Nanobody replacements against a Brevibacterium head-to-tail stopper

The target is the head-to-tail stopper from Brevibacterium, possibly one domain of it: MADELELFWVHKTTVRTYEGSGPFGETYAAPVDVPCFIDSTRKLVRDQTGREVVAEATIQGPVTHAAKFTPESLATINGAERTVLTVATHYSGSLGLPDHFEVTTT

The starting nanobody, numbered sequentially like the target, is: QVQLQESGGGLVQAGGSLRLSCAASGNIDSTDIMGWYRQAPGKEREFVAAINGASNTPYADSVKGRFTISRDNAKNTVYLQMNSLKPEDTAVYYCASFSSAYWGQGTQVTVSS

The predicted pose of the binder on its target:
């Protein structure tokens, strides 16, 4: 039942999932292209430390790609890598509405 | 938590117009995805239209060109303008929040020939 939201996913982001920090710096997974919708409206969000920060963009997309977006992951918008700030996954369960993810970035 | 209340349904002659409203009792985030579905007696619920925060608005093929979804975030309200109505548009119309995973109670639309 996700077919009606597929018409929203008219953009693309390339995500490099954050894998951790080590002695040689940050490690990221290989880039993966994700169909999505990119909204460049700024909004105030709380990051994972509870601090208020300004998100410069919101990315919405199919729930099958949600796990690729963790805080600190890099998502490409207009040729520039942006840091993922917040992640939400919207599941309807038995209500029958299409599922999707929503992430915010720098 | 968000509660949704539809209004604007009624009886209309074929070719006529109605405007449905869906008022939310709480704040809807400007990026929340909202939509309309409908269910005729004895049939499965079907998708009608959806809207995200940036005015991308997919429609079911059966309503394209006749129905328009819109939103007014200041009023926490989503609208469905229905023009050129046909008897086959007769159904209970439900508003939904995809982000809050909640259905409204529904409003009856009846289109007479």
């Amino acid at each position: 039942m996700a077919d009606e939201l597929e018409l929203f996913w008219v953009h693309k982001t390339t995500v490099r999932t954050y894998e951790g920090s080590g002695p040689f710096g940050e490690t990221y997974a290989a880039p993966v292209d994700v169909p999505c919708f990119i909204d460049s409206t700024r909004k105030l969000v709380r990051d994972q430390t509870g601090r208020e920060v300004v998100a410069e963009a919101t990315i919405q997309g199919p729930v099958t790609h949600a796990a690729k977006f963790t805080p600190e992951s890099l998502a490409t918008i207009n040729g520039a890598e942006r840091t993922v700030l917040t992640v939400a996954t919207h599941y309807s369960g038995s209500l029958g509405l299409p599922d999707h993810f929503e992430v915010t970035t720098t | 938590q968000v509660q949704l209340q539809e209004s604007g349904g009624g009886l209309v002659q074929a070719g006529g117009s109605l405007r449905l409203s869906c008022a939310a009792s709480g704040n809807i985030d400007s990026t929340d995805i909202m939509g309309w579905y409908r269910q005729a007696p004895g049939k499965e619920r079907e998708f009608v239209a959806a809207i995200n925060g940036a005015s991308n608005t997919p429609y079911a093929d059966s309503v394209k060109g006749r129905f328009t979804i819109s939103r007014d975030n200041a009023k926490n309200t989503v609208y469905l303008q229905m023009n050129s109505l046909k008897p086959e548009d007769t159904a209970v119309y439900y508003c939904a929040s995809f982000s809050s995973a909640y259905w409204g109670q529904g409003t009856q639309v009846t289109v007479s020939s």

Every structure and outcome here is a computed prediction, and none comes from a binding measurement.

The first mutant, A101S in CDR3, scores level with the starting design, which remains the incumbent. Serine keeps alanine's contact with target S92 and adds a hydrogen bond to the backbone of target Y91, without evident benefit.

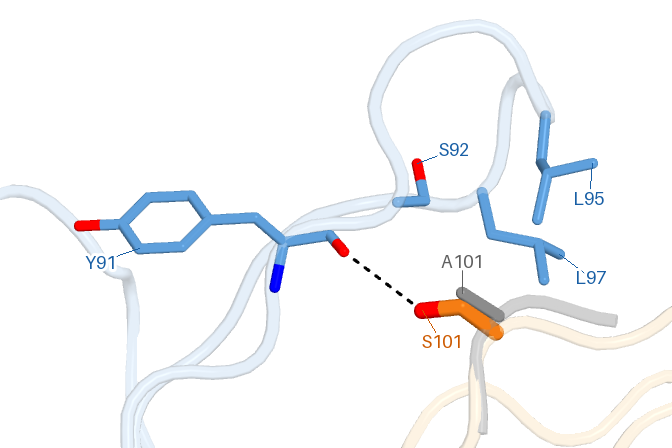
A101S beside target Y91, S92, L95 and L97, with the old side chain gray, the new one orange and target residues blue. Each close-up shows one of several predicted models, with close polar atoms joined by dashes; the text goes by what most predictions agree on, which may be fewer bonds.

D29E in CDR1, together with F98R in CDR3, scores far below the incumbent. The mutant cannot be placed reliably on the target. In the incumbent, binder D29 forms a salt bridge with target K43, and binder F98 rests against target L5, L97 and P98. Putting a charge into that nonpolar patch is the likelier problem, though the replacements are not separated.

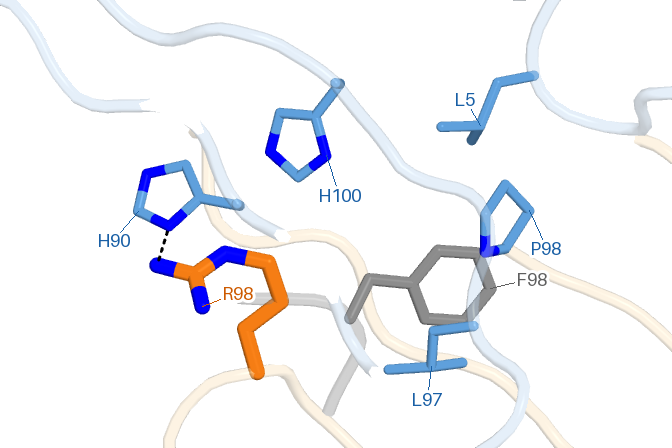
F98R with target L5, H90, L97, P98 and H100.

Pairing D29S with A50S in CDR2 gives a score below the incumbent's. Binder S29 only grazes target K43, so the salt bridge is gone, while binder S50 brings a hydroxyl against the ring of target F8. Either could be costly, and a new hydrogen bond from binder S99 to target H100 does not compensate.

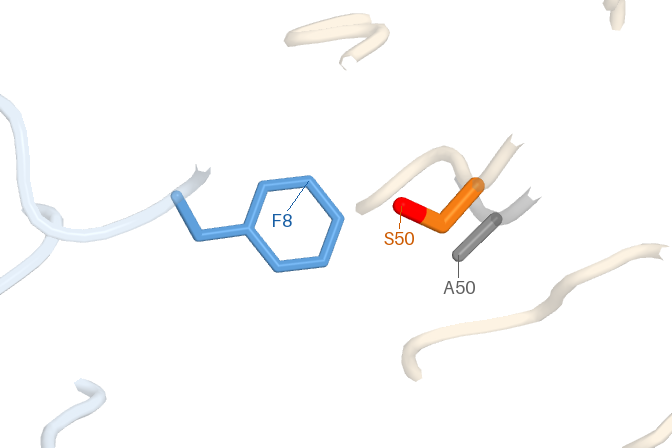
A50S next to target F8.

The CDR3 mutant with A96P and F98G also scores below the incumbent. Proline still meets target L97, but glycine gives up the ring's contacts with target L5, L97 and P98. Hydrogen bonds from binder Y37 to target E4 and from the binder S99 backbone to target H90 disappear too. Lost packing and an altered loop shape are both plausible causes.

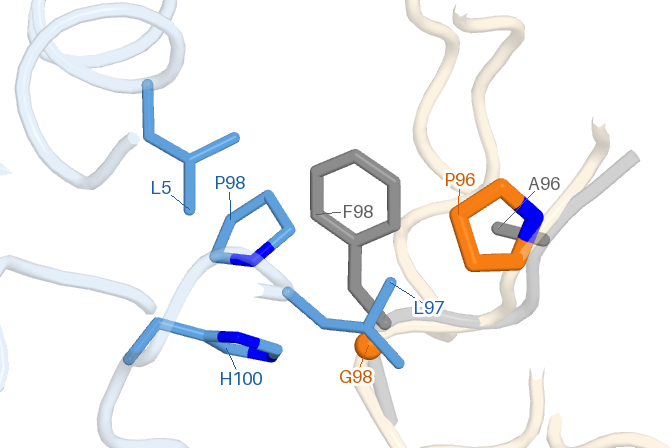
F98G and A96P with target L5, L97, P98 and H100.

T31S in CDR1 scores about even with the incumbent and is not kept. Serine preserves the hydrogen bonds to target K43 and E102 and the backbone bond to target Q60. It loses threonine's contact with target T58, which suggests that the methyl group matters little.

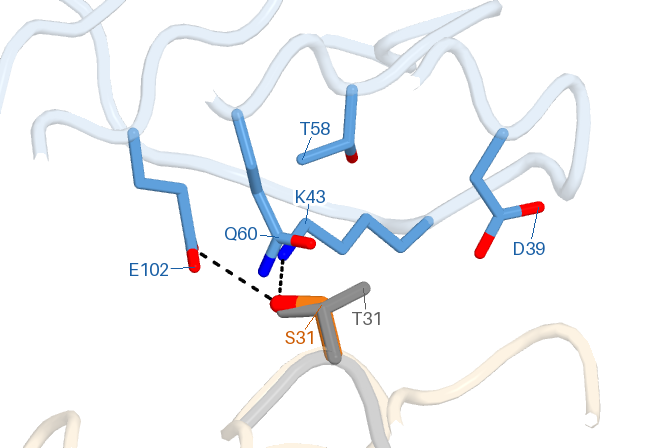
T31S among target D39, K43, T58, Q60 and E102.

With S99R in CDR3, the score is essentially unchanged, and the incumbent stays. Arginine retains the backbone hydrogen bond to target H90, leans on that residue and forms a salt bridge with target E102. It also approaches the positive target K43, and binder Y37 loses its bond to target E4, so gains and losses may cancel.

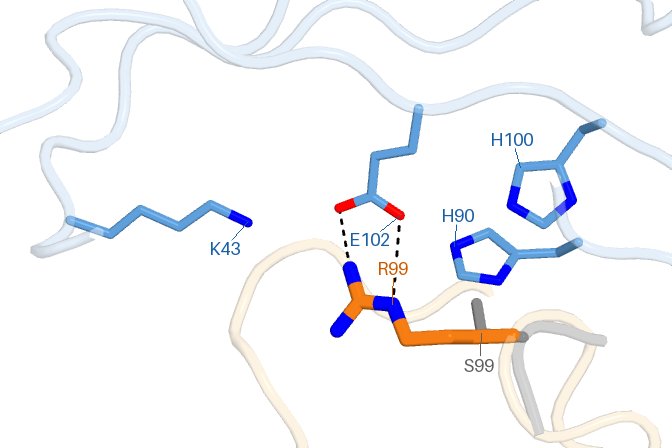
S99R with target K43, H90, H100 and E102.

I33S in CDR1 scores far below the incumbent. No dependable binding arrangement emerges. The isoleucine sits among target L5, F8, Q60 and H100, and a small polar serine presumably cannot fill that space. This lone replacement points to binder position 33 as an anchor.

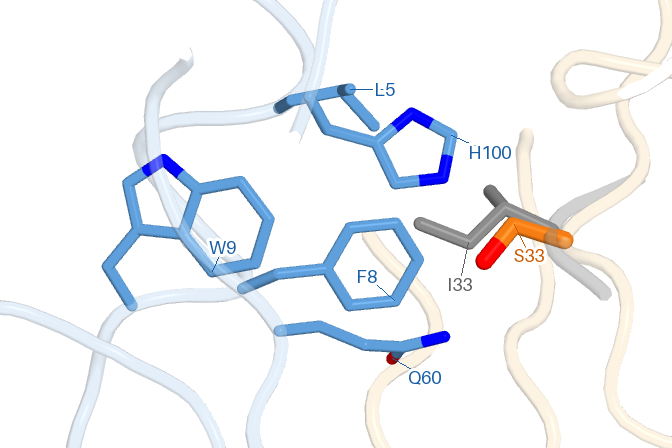
I33S, laid onto the earlier design's pose, with target L5, F8, W9, Q60 and H100.

S99A matches the incumbent's score without displacing it. Alanine touches target H90 and keeps the backbone bond to it, while binder T31 loses its bond to target E102. The serine hydroxyl appears dispensable.

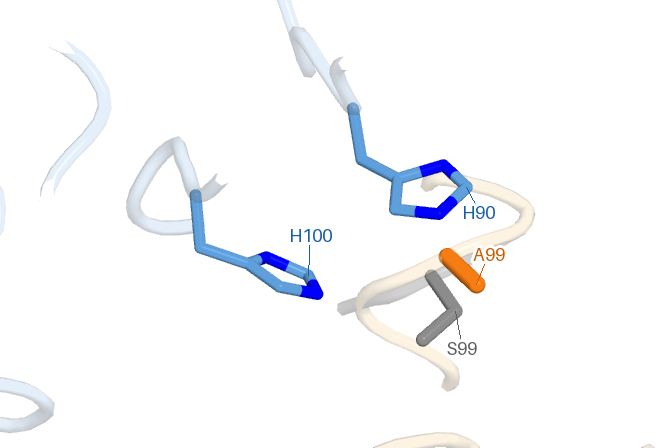
S99A beside target H90 and H100.

Combining T57Y in CDR2 with F98R puts the score far below the incumbent's. Again the complex has no trustworthy geometry. Binder T57 has no lasting target contact to lose, whereas binder F98 covers target L5, L97 and P98. The same result with two different partners casts suspicion on the arginine, although it is never tested alone.

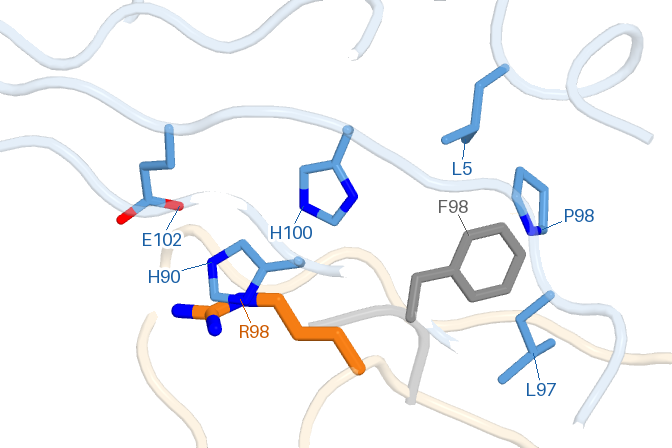
F98R, laid onto the earlier design's pose, with target L5, H90, L97, P98, H100 and E102.

The I33K mutant scores below the incumbent. Lysine lies along target L5, F8 and W9 and hydrogen-bonds to target Q60, but binder T31 loses target T58 and E102, and binder Y37 loses its bond to target E4. The long carbon chain probably replaces some of isoleucine's packing, as serine cannot, while the charge fits poorly.

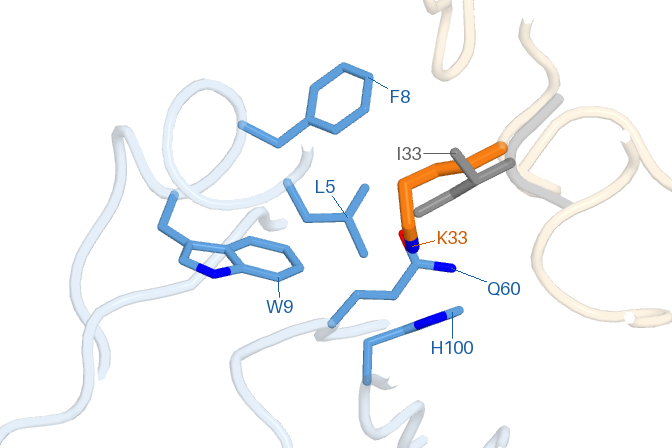
I33K among target L5, F8, W9, Q60 and H100.

D29W with G53H in CDR2 comes in below the incumbent's score. Histidine reaches target F37 and hydrogen-bonds to target D39, which glycine only brushes. Tryptophan, however, finds no stable partner, and target K43 loses both the salt bridge and its hydrogen bond from binder T31. Those losses may outweigh the histidine's contacts.

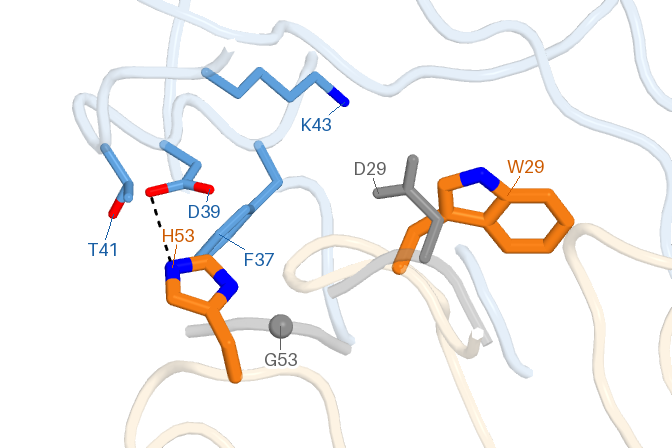
G53H and D29W with target F37, D39, T41 and K43.

N52L in CDR2 scores above the incumbent and takes its place. Leucine touches the same target residues as asparagine, F8 and F37, and a nonpolar side chain likely suits these rings better. Binder S30 gains hydrogen bonds to target D39 and T41, and binder N56 gains one to the target F8 backbone. The improvement comes despite losing the salt bridge from binder D29 and the bond from binder T31 to target E102.

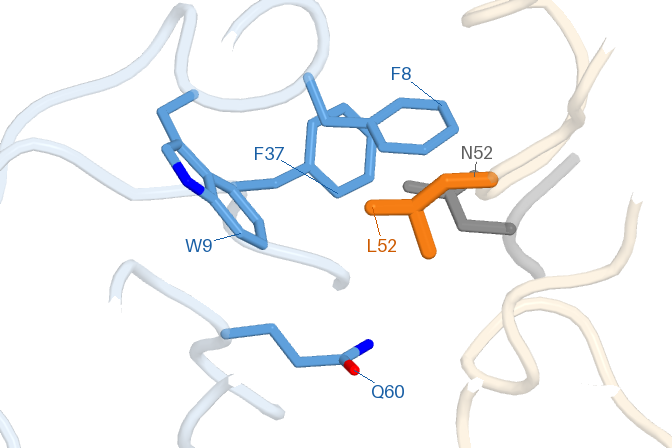
N52L with target F8, W9, F37 and Q60.

On this new background, A50D scores below the incumbent. Aspartate presses a charge against target F8 and sits near the likewise negative target E4, and binder N56 loses its bond to the target F8 backbone. Charge repulsion and the cost of shielding a carboxylate from water are reasonable explanations.

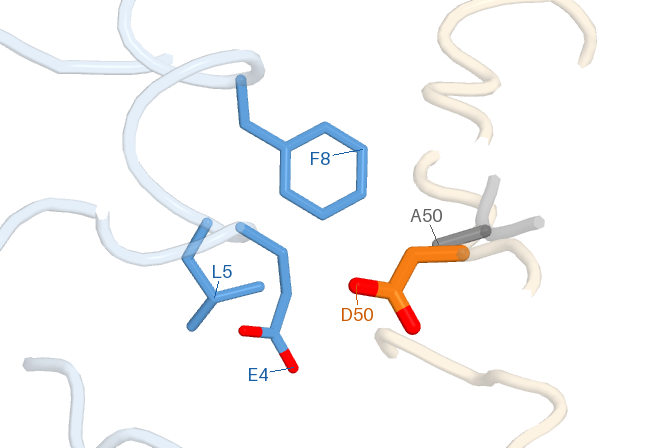
A50D near target E4, L5 and F8.

N56Y in CDR2 lifts the score above the incumbent's and is carried forward. Tyrosine keeps contact with target F8 and F37, extends to target V10, and bonds to the backbone of target L7 instead of F8. Broader coverage of this hydrophobic surface probably helps. CDR1 also adjusts: binder D29 and T31 regain target K43 and E102 respectively, binder S30 loses its hydrogen bonds, and binder I33 trades target H100 for W9.

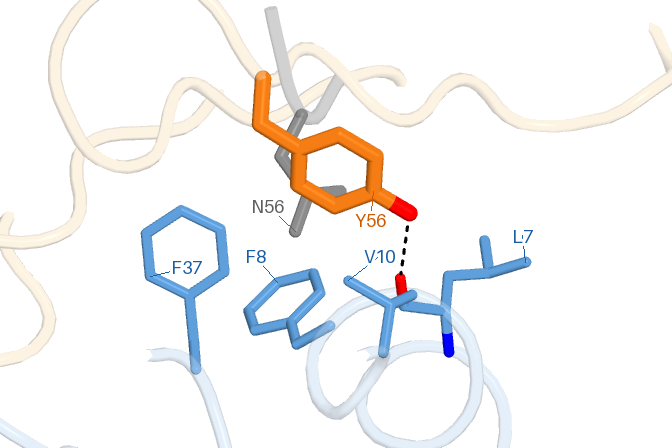
N56Y with target L7, F8, V10 and F37.

The CDR3 pair S99N and Y102W scores above the incumbent, and both replacements are kept. Asparagine holds the backbone bond to target H90 and adds hydrogen bonds to target Q60, H100 and E102, while binder T31 lets go of target E102. Tryptophan settles against target L95, which tyrosine hardly reaches. Both suit their surroundings, and neither can be credited alone.

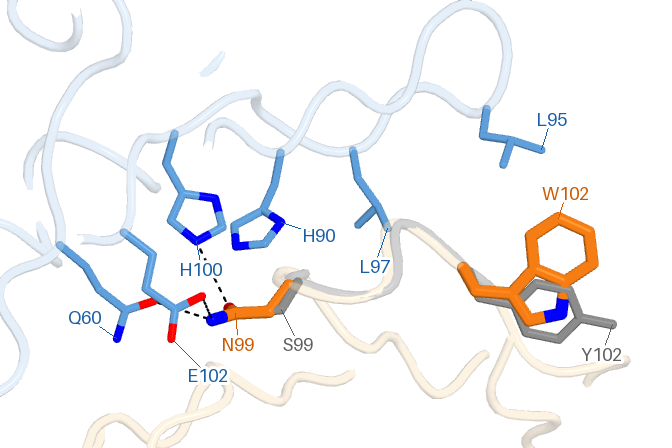
S99N and Y102W with target Q60, H90, L95, L97, H100 and E102.

F98W drops the score below the incumbent's. Here the phenylalanine contacts target F8, L97 and P98, whereas tryptophan leaves target L97 and reaches W9 and H100. Binder I33 loses target F8, and binder Y37 loses target E4. The larger ring seems to unsettle its neighbors, so hydrophobicity alone is not enough.

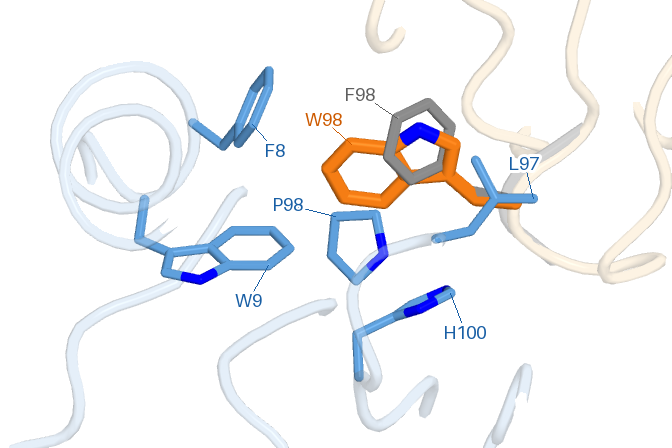
F98W among target F8, W9, L97, P98 and H100.

Together, T31D and I33H in CDR1 score far below the incumbent. Aspartate scarcely meets target K43 and loses threonine's backbone bond to target Q60 and contacts with target D39 and T58. Histidine bonds to target Q60 and touches F37 but abandons F8 and W9. Binder Y56 also leaves target F8, and binder W102 leaves target L95. The disruption is broad and cannot be assigned to one replacement.

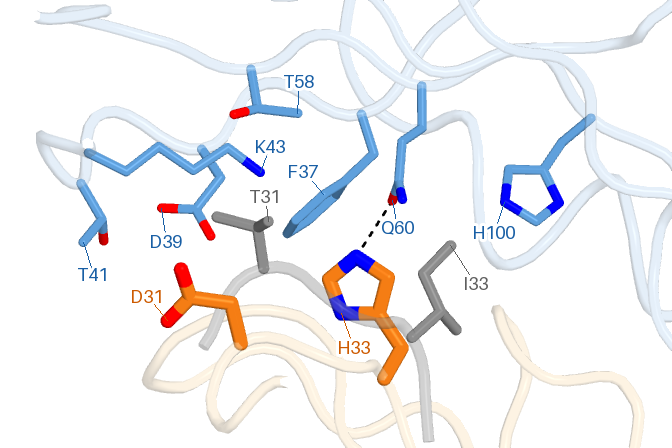
T31D and I33H with target F37, D39, T41, K43, T58, Q60 and H100.

D29H with A54E in CDR2 scores above the incumbent and succeeds it. Histidine rests against target K43 in place of the salt bridge, removing a negative charge near target E102. Binder position 54 makes no sustained contact before or after. Binder F98 regains target L5, but binder N99 loses its bond to target H100 and binder D32 now lies near the like-charged target E102. These contacts do not clearly explain the gain.

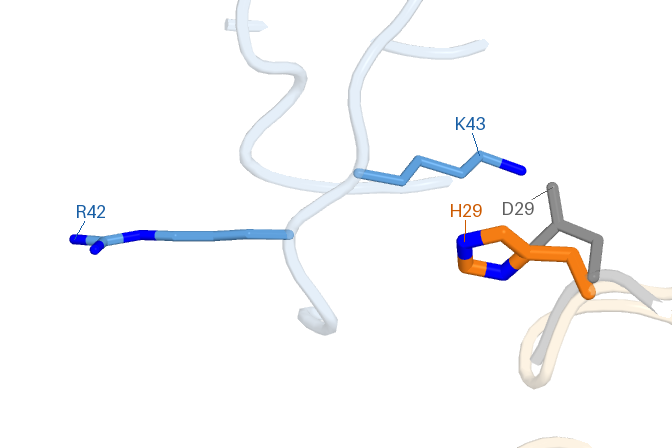
D29H beside target R42 and K43.

The best design carries D29H, N52L, A54E, N56Y, S99N and Y102W. It scores far above the start, and its interface is predicted with confidence.

Its sequence is: QVQLQESGGGLVQAGGSLRLSCAASGNIHSTDIMGWYRQAPGKEREFVAAILGESYTPYADSVKGRFTISRDNAKNTVYLQMNSLKPEDTAVYYCASFNSAWWGQGTQVTVSS

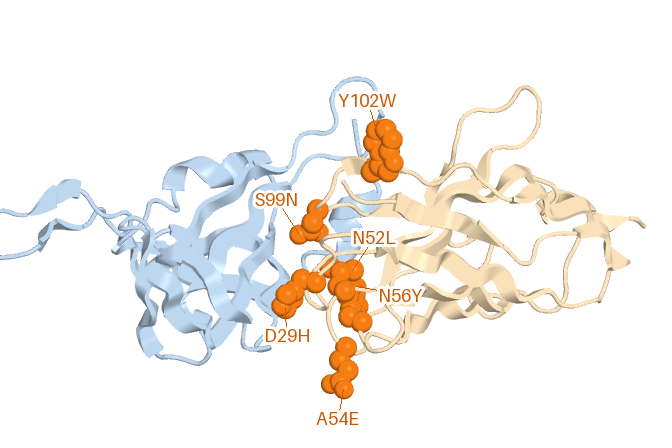
The whole final complex, with the target pale blue, the binder pale orange and side chains that differ from the start as orange spheres.

The predictions favor a binder that covers the target's helical L5, L7 and F8, and the neighboring W9, V10 and F37, with well-fitted hydrophobic side chains. On the binder, that means isoleucine at 33, alanine at 50, leucine at 52 and tyrosine at 56. Phenylalanine at 98 bridges to target L97 and P98, and binder W102 and W103 cover the loop at target L95. Framework residues Y37 and F47 contact target E4, though they are never varied.

The polar target surface is best met, in these models, by neutral hydrogen-bonding residues: threonine or serine at binder 31 for target K43 and Q60, and a backbone bond from binder 99 to target H90. Asparagine at 99 also reaches target Q60 and E102, but its benefit is seen only alongside W102. A salt bridge to target K43 is not required.

The predictions argue against serine or lysine at binder 33, aspartate at 50 and tryptophan at 98. On the evidence of paired replacements only, they also disfavor arginine or glycine at 98, and aspartate at 31 combined with histidine at 33. Extra polar contacts are not expected to help when they come at the cost of hydrophobic packing.